Engineer: The target is a bacterial XRE family transcriptional regulator: MDGMRDIVAKNLRRLRHEKGWSQEELSFRAKVDRSYISQLETSAYSASVTMLGKLARALGVDAGDLLKR

The starting minibinder is: SEEEKRERAEKYKKVFIELYDLFEKDEPAPEVKELYRGMRGLLKFFIKNPGEVGEDQIRFFIDELKEAAENEHVPEEMKAKLREKIKALQGI

Analyst: Every structure and binding outcome here is computed, not measured.

Engineer: The first step is K44→R, at a binder helix 2 lysine with no steady target contact. Tell me whether it affects binding.

Analyst: It seems to: predicted binding improves. R44 forms a salt bridge with target D62, probably helped by arginine's longer reach, and binder F45 gains contact with target K68. This becomes the parent sequence.

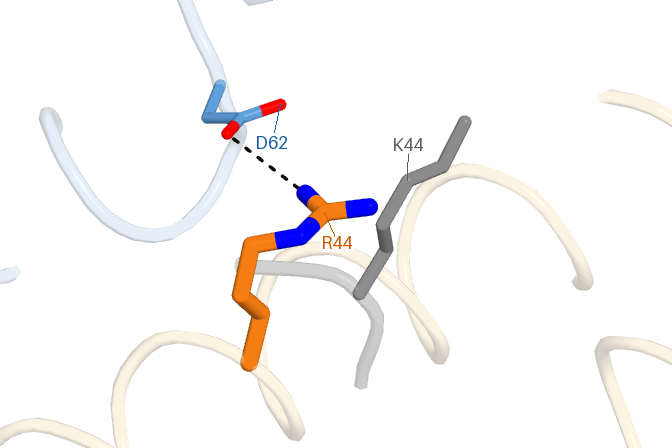
K44→R beside target D62, with the old side chain gray, the new one orange and target residues blue. Each close-up shows one of several predicted models, with close polar atoms joined by dashes; the text follows the consensus of the predictions, so the two can differ.

Engineer: Binder R37, in helix 2, rests against the like-charged target R57. True or false: R37→E weakens binding.

Analyst: False; predicted binding barely shifts, so the parent sequence stays. E37 forms a salt bridge with target R57, but the better charge match brings no clear benefit.

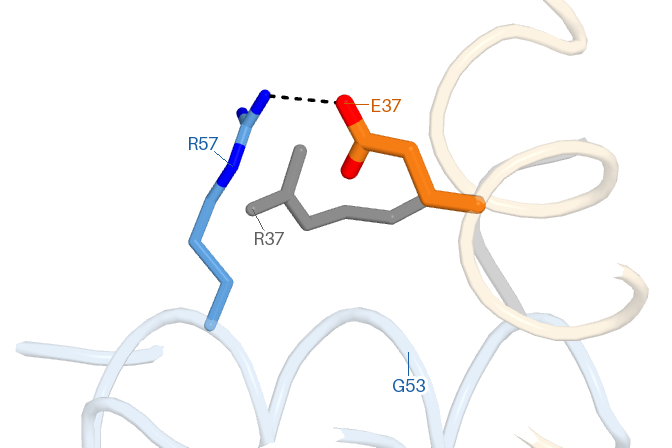
R37→E with target G53 and R57.

Engineer: Binder L35, in helix 2, leans on target V49. What does L35→T do to affinity?

Analyst: Nothing meaningful in the prediction. T35 hydrogen-bonds to target T50, perhaps offsetting the lost hydrophobic contact.

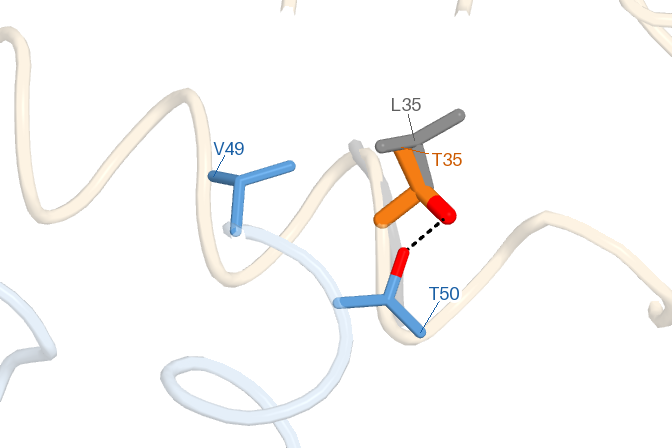
L35→T with target V49 and T50.

Engineer: Binder Y12, in helix 1, has no lasting target contact. Tell me whether Y12→R affects binding.

Analyst: It isn't predicted to. Arginine doesn't engage the target either, so the position probably lies outside the interface.

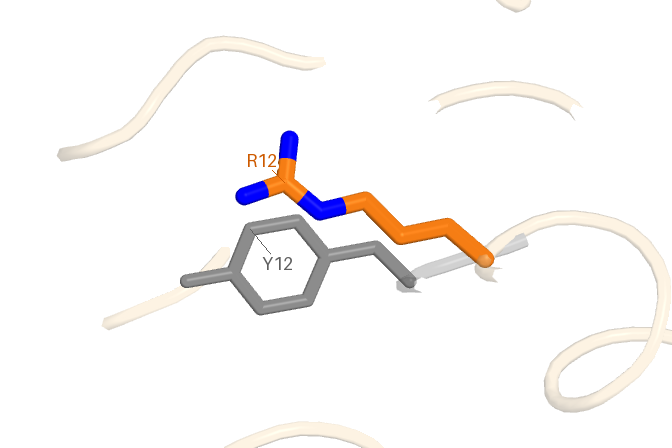
Y12→R, with no target residue close enough to draw.

Engineer: Binder L35 touches target V49, and binder loop residue E52 forms a salt bridge with target R69. True or false: L35→F with E52→R weakens binding.

Analyst: False; modelled binding hardly moves. F35 still touches target V49, while R52 loses the bridge and sits near the positive target K68. A new hydrogen bond from binder Q57 to the backbone of target L67 may compensate.

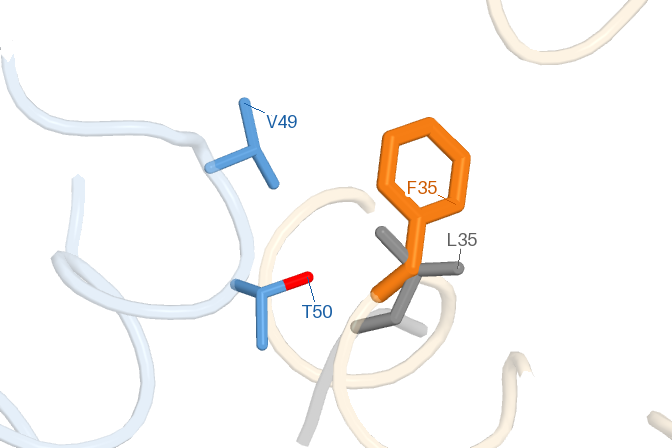
L35→F with target V49 and T50.

Engineer: Binder E64, in helix 3, lies against target S48 and V49 and hydrogen-bonds to the V49 backbone. What does E64→L do to affinity?

Analyst: Predicted affinity holds steady. Leucine keeps both contacts without the hydrogen bond. Added packing, of binder L42 against target L52 and A63 and binder F46 against target L67, may make up the difference.

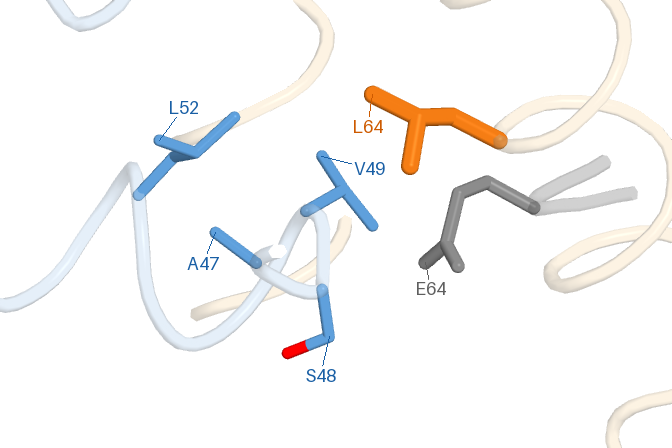
E64→L with target A47, S48, V49 and L52.

Engineer: Binder G38, in helix 2, only grazes target V49, G53 and A63. Tell me whether G38→F affects binding when paired with E64→M, which replaces that hydrogen-bonding glutamate.

Analyst: It doesn't appear to in the prediction. F38 spreads across target V49, L52, G53, A56, A63 and L67. M64 keeps only target V49, while binder E67 takes over the backbone hydrogen bond. Packing lost at binder F45 and E52 may cancel the gains.

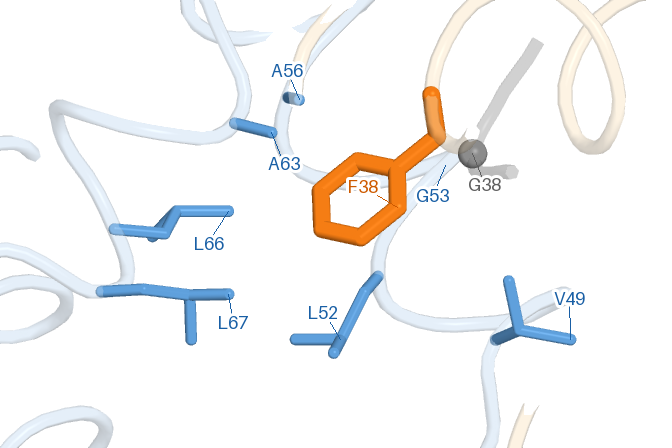
G38→F with target V49, L52, G53, A56, A63 and L67.

Engineer: In binder helix 2, G41 brushes target A63 and G64, and F45 covers target G64, L67 and K68. True or false: G41→L with F45→V weakens binding.

Analyst: True, predicted binding is weaker. The binder shifts, leaving L41 just brushing target G53 and V45 against target D62 and G64. Leucine may crowd a close approach that glycine allows, though either edit could be responsible.

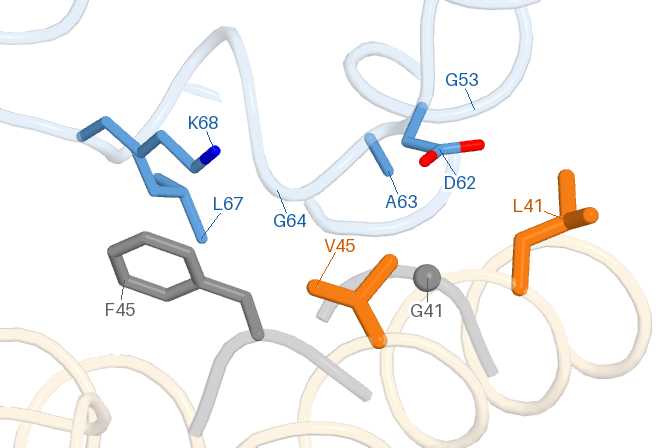
G41→L and F45→V with target G53, D62, A63, G64, L67 and K68.

Engineer: Binder L42, in helix 2, sits against target L67. What does L42→R do to affinity?

Analyst: It lowers predicted affinity. R42 touches target V49 and L67 and hydrogen-bonds to the backbone of target A47, but binder F60 loses target M4 and V49. A charge probably suits this hydrophobic patch poorly.

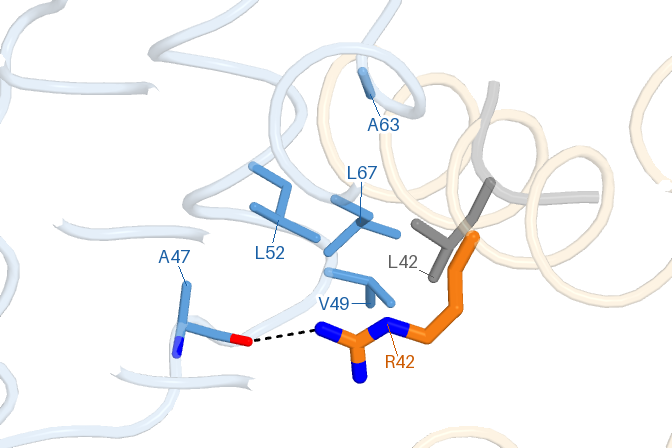
L42→R with target A47, V49, L52, A63 and L67.

Engineer: In binder helix 3, F60 meets target M4 and V49, and E64 meets target S48 and V49. Tell me whether F60→V with E64→Y affects binding.

Analyst: Computed binding stays about level. V60 keeps only target M4, while Y64 covers target S48, V49 and L52 and hydrogen-bonds to the A47 backbone. The new ring may replace packing that the old one supplied.

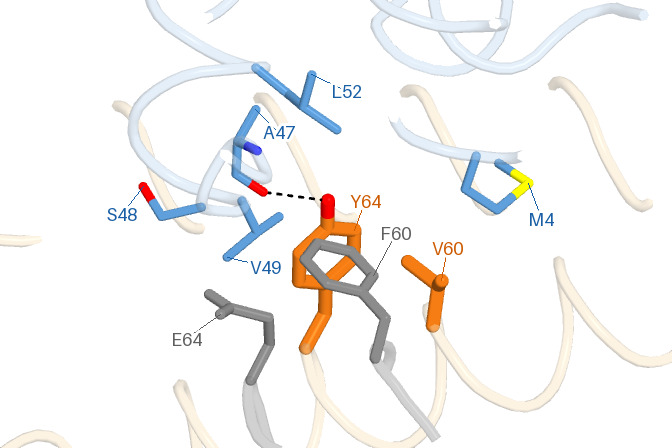
F60→V and E64→Y with target M4, A47, S48, V49 and L52.

Engineer: True or false: E64→Q, at that same contact with target S48 and V49, weakens binding.

Analyst: False; little change is predicted. Glutamine preserves both contacts and the backbone hydrogen bond, suggesting that the charge is dispensable.

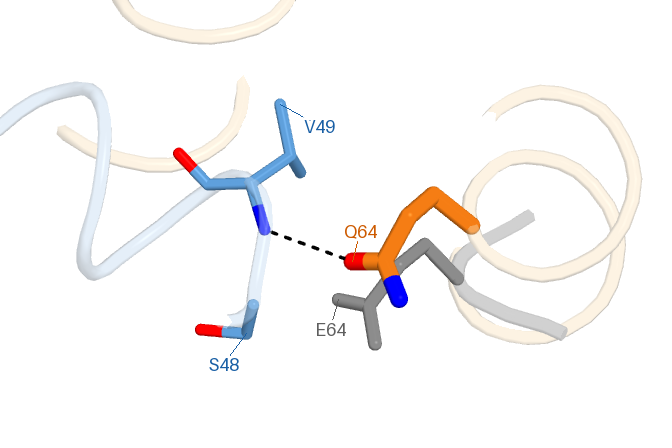
E64→Q with target S48 and V49.

Engineer: Binder E34, in helix 2, touches target K54 and forms a salt bridge with target R57. What does E34→I do to affinity?

Analyst: Expected affinity is much the same. I34 lies against target T50, G53 and K54, apparently trading the bridge for packing of similar worth.

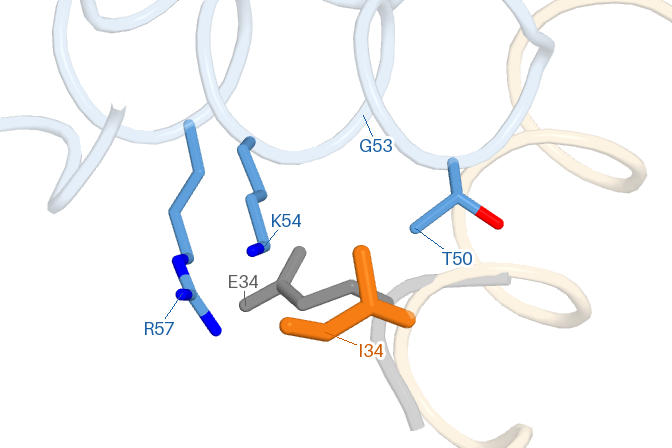
E34→I with target T50, G53, K54 and R57.

Engineer: Binder L42 contacts target L67, and binder E64 contacts target S48 and V49. Tell me whether L42→Q with E64→V affects binding.

Analyst: It seems to: predicted binding weakens sharply. The binder can't be placed reliably, so there are no contacts to read. Since position 64 tolerates other edits and L42→R hurts, I suspect the polar residue at 42, but this step doesn't isolate it.

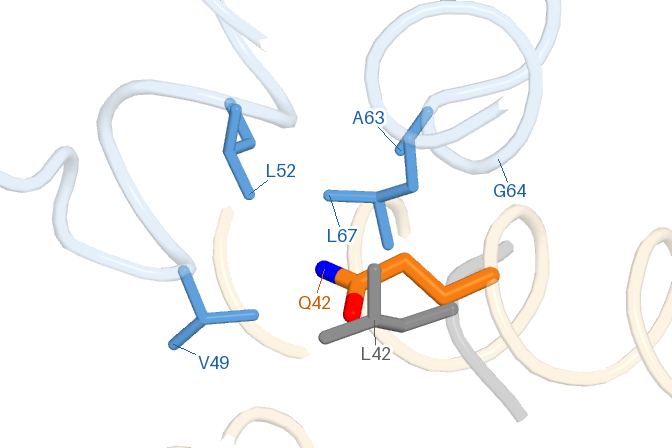
L42→Q with target V49, L52, A63, G64 and L67.

Engineer: Binder G38 skims target V49, G53 and A63, and binder F60 rests on target M4 and V49. True or false: G38→Y with F60→I weakens binding.

Analyst: True, it is predicted to be far weaker, with no trustworthy bound arrangement. Phenylalanine at 38 is tolerated in another pairing, so size alone is an unlikely explanation. Burying tyrosine's hydroxyl or losing the ring at 60 could contribute.

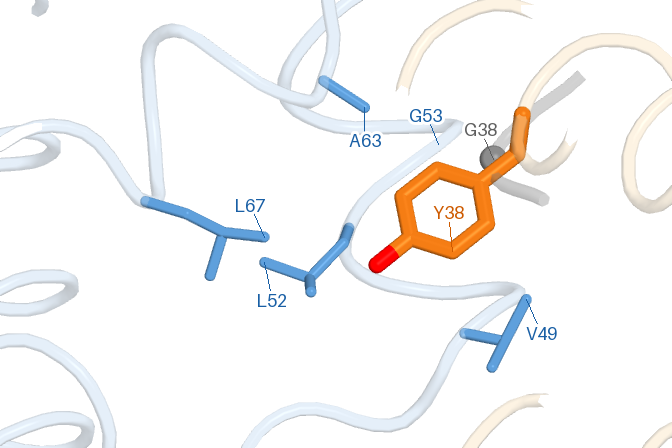
G38→Y with target V49, L52, G53, A63 and L67.

Engineer: Back to binder R37, beside the positive target R57. What does R37→D do to affinity?

Analyst: Nothing meaningful is predicted. D37 pairs with target R57, but binder E34 loses its own bridge to that residue, so one may simply replace the other. The parent sequence still carries only K44→R.

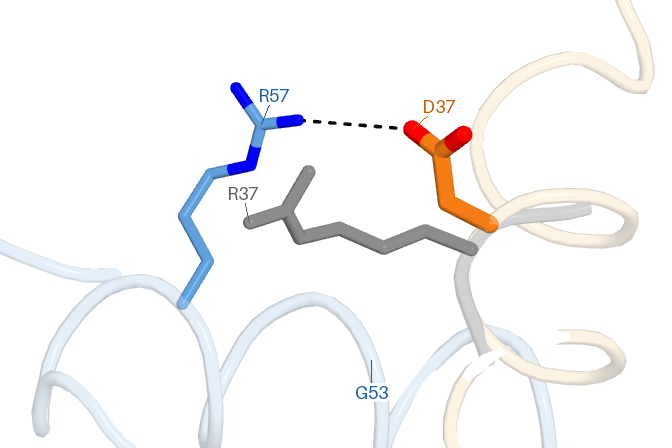
R37→D with target G53 and R57.

Engineer: Binder F45 lies over target G64, L67 and K68. Tell me whether F45→T affects binding.

Analyst: It seems to: predicted binding improves greatly. T45 keeps target G64 and K68 and hydrogen-bonds to both the backbone and side chain of target D65. Binder L42 adds packing against target V49 and G64, as does binder R44 against target D62. A small side chain with a hydroxyl, which valine lacks, probably suits this polar spot. The edit joins the parent sequence.

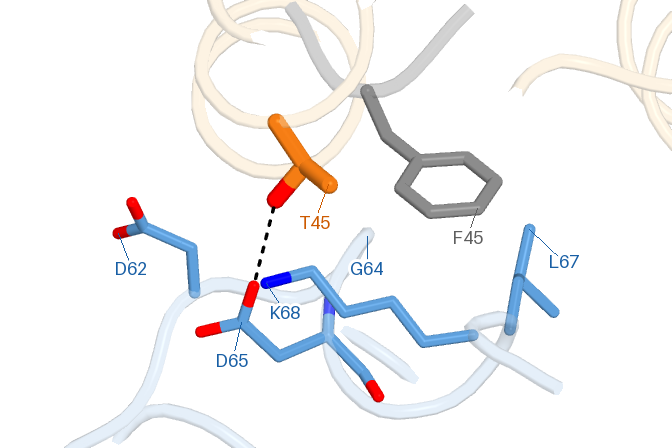
F45→T with target D62, G64, D65, L67 and K68.

Engineer: Binder R37 still faces target R57, and binder F61, in helix 3, has no steady target contact. True or false: R37→E with F61→L weakens binding.

Analyst: False, predicted binding strengthens, and both edits enter the parent sequence. E37 forms a salt bridge with target R57, L61 stays off the target, and binder F60 gains contact with target V49. Relieving repulsion may help, but R37→E alone changes little in the earlier parent sequence, and L61 could act indirectly. Neither edit can take the credit.

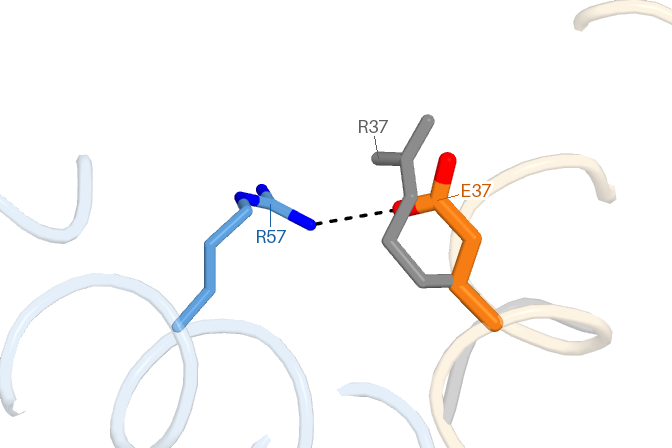
R37→E with target R57.

Engineer: Binder G38 lightly touches target V49, G53 and A63. What does G38→V do to affinity?

Analyst: It lowers predicted affinity steeply, so glycine stays. V38 presses against target V49 and G53, while binder G41 loses its backbone hydrogen bond with target G64. Binder E34 and M39 also lose packing against target K54 and V49, respectively. Valine branches close to the backbone and may prop the helix away, whereas phenylalanine may be able to swing its ring aside.

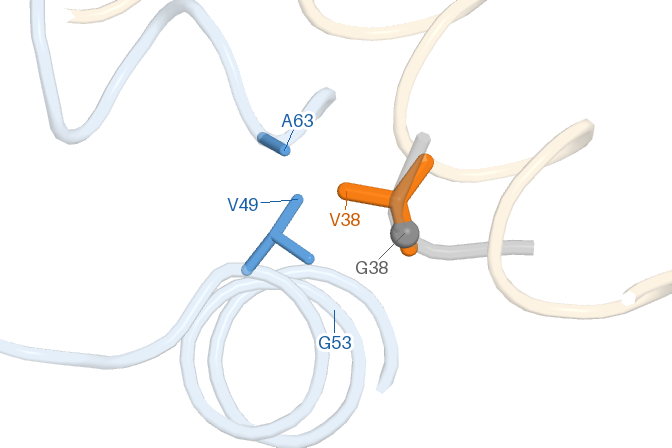
G38→V with target V49, G53 and A63.

Engineer: Which design comes out best overall?

Analyst: The one carrying R37→E, K44→R, F45→T and F61→L. It has a confidently modelled interface and is predicted to bind far better than the start: SEEEKRERAEKYKKVFIELYDLFEKDEPAPEVKELYEGMRGLLRTFIKNPGEVGEDQIRFLIDELKEAAENEHVPEEMKAKLREKIKALQGI

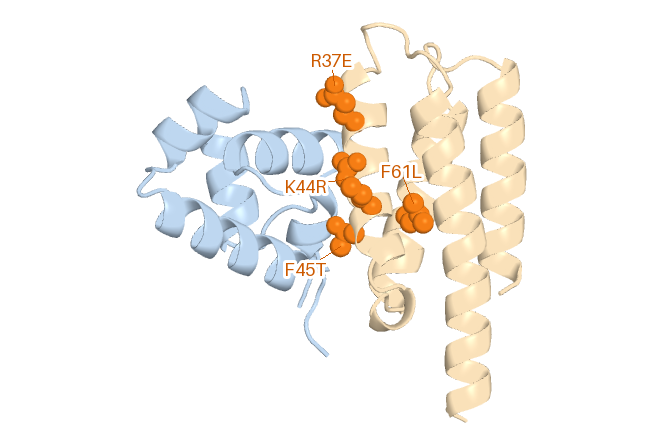
The whole final complex, with the target pale blue, the binder pale orange and side chains that differ from the start as orange spheres.

Engineer: What does this target want from a binder?

Analyst: The predictions favor a hydrophobic centre with matched polar edges. Binder M39, L42 and F60 cover the patch formed by target V49, L52 and L67, while binder G41 meets target G64 backbone to backbone. The clearest gains come from a small hydrogen-bonding threonine at binder 45, facing target D65, and arginine at binder 44, facing target D62.

Binder glutamates at 34 and 37 complement target K54 and R57, though neither is shown to help alone. Binder position 64 accepts polar or hydrophobic side chains beside target V49, and position 35 is also forgiving.

The predictions argue against arginine at binder 42 and valine at 38. Less certainly, because they come in paired edits, they also disfavor glutamine at 42, tyrosine at 38 and leucine at 41.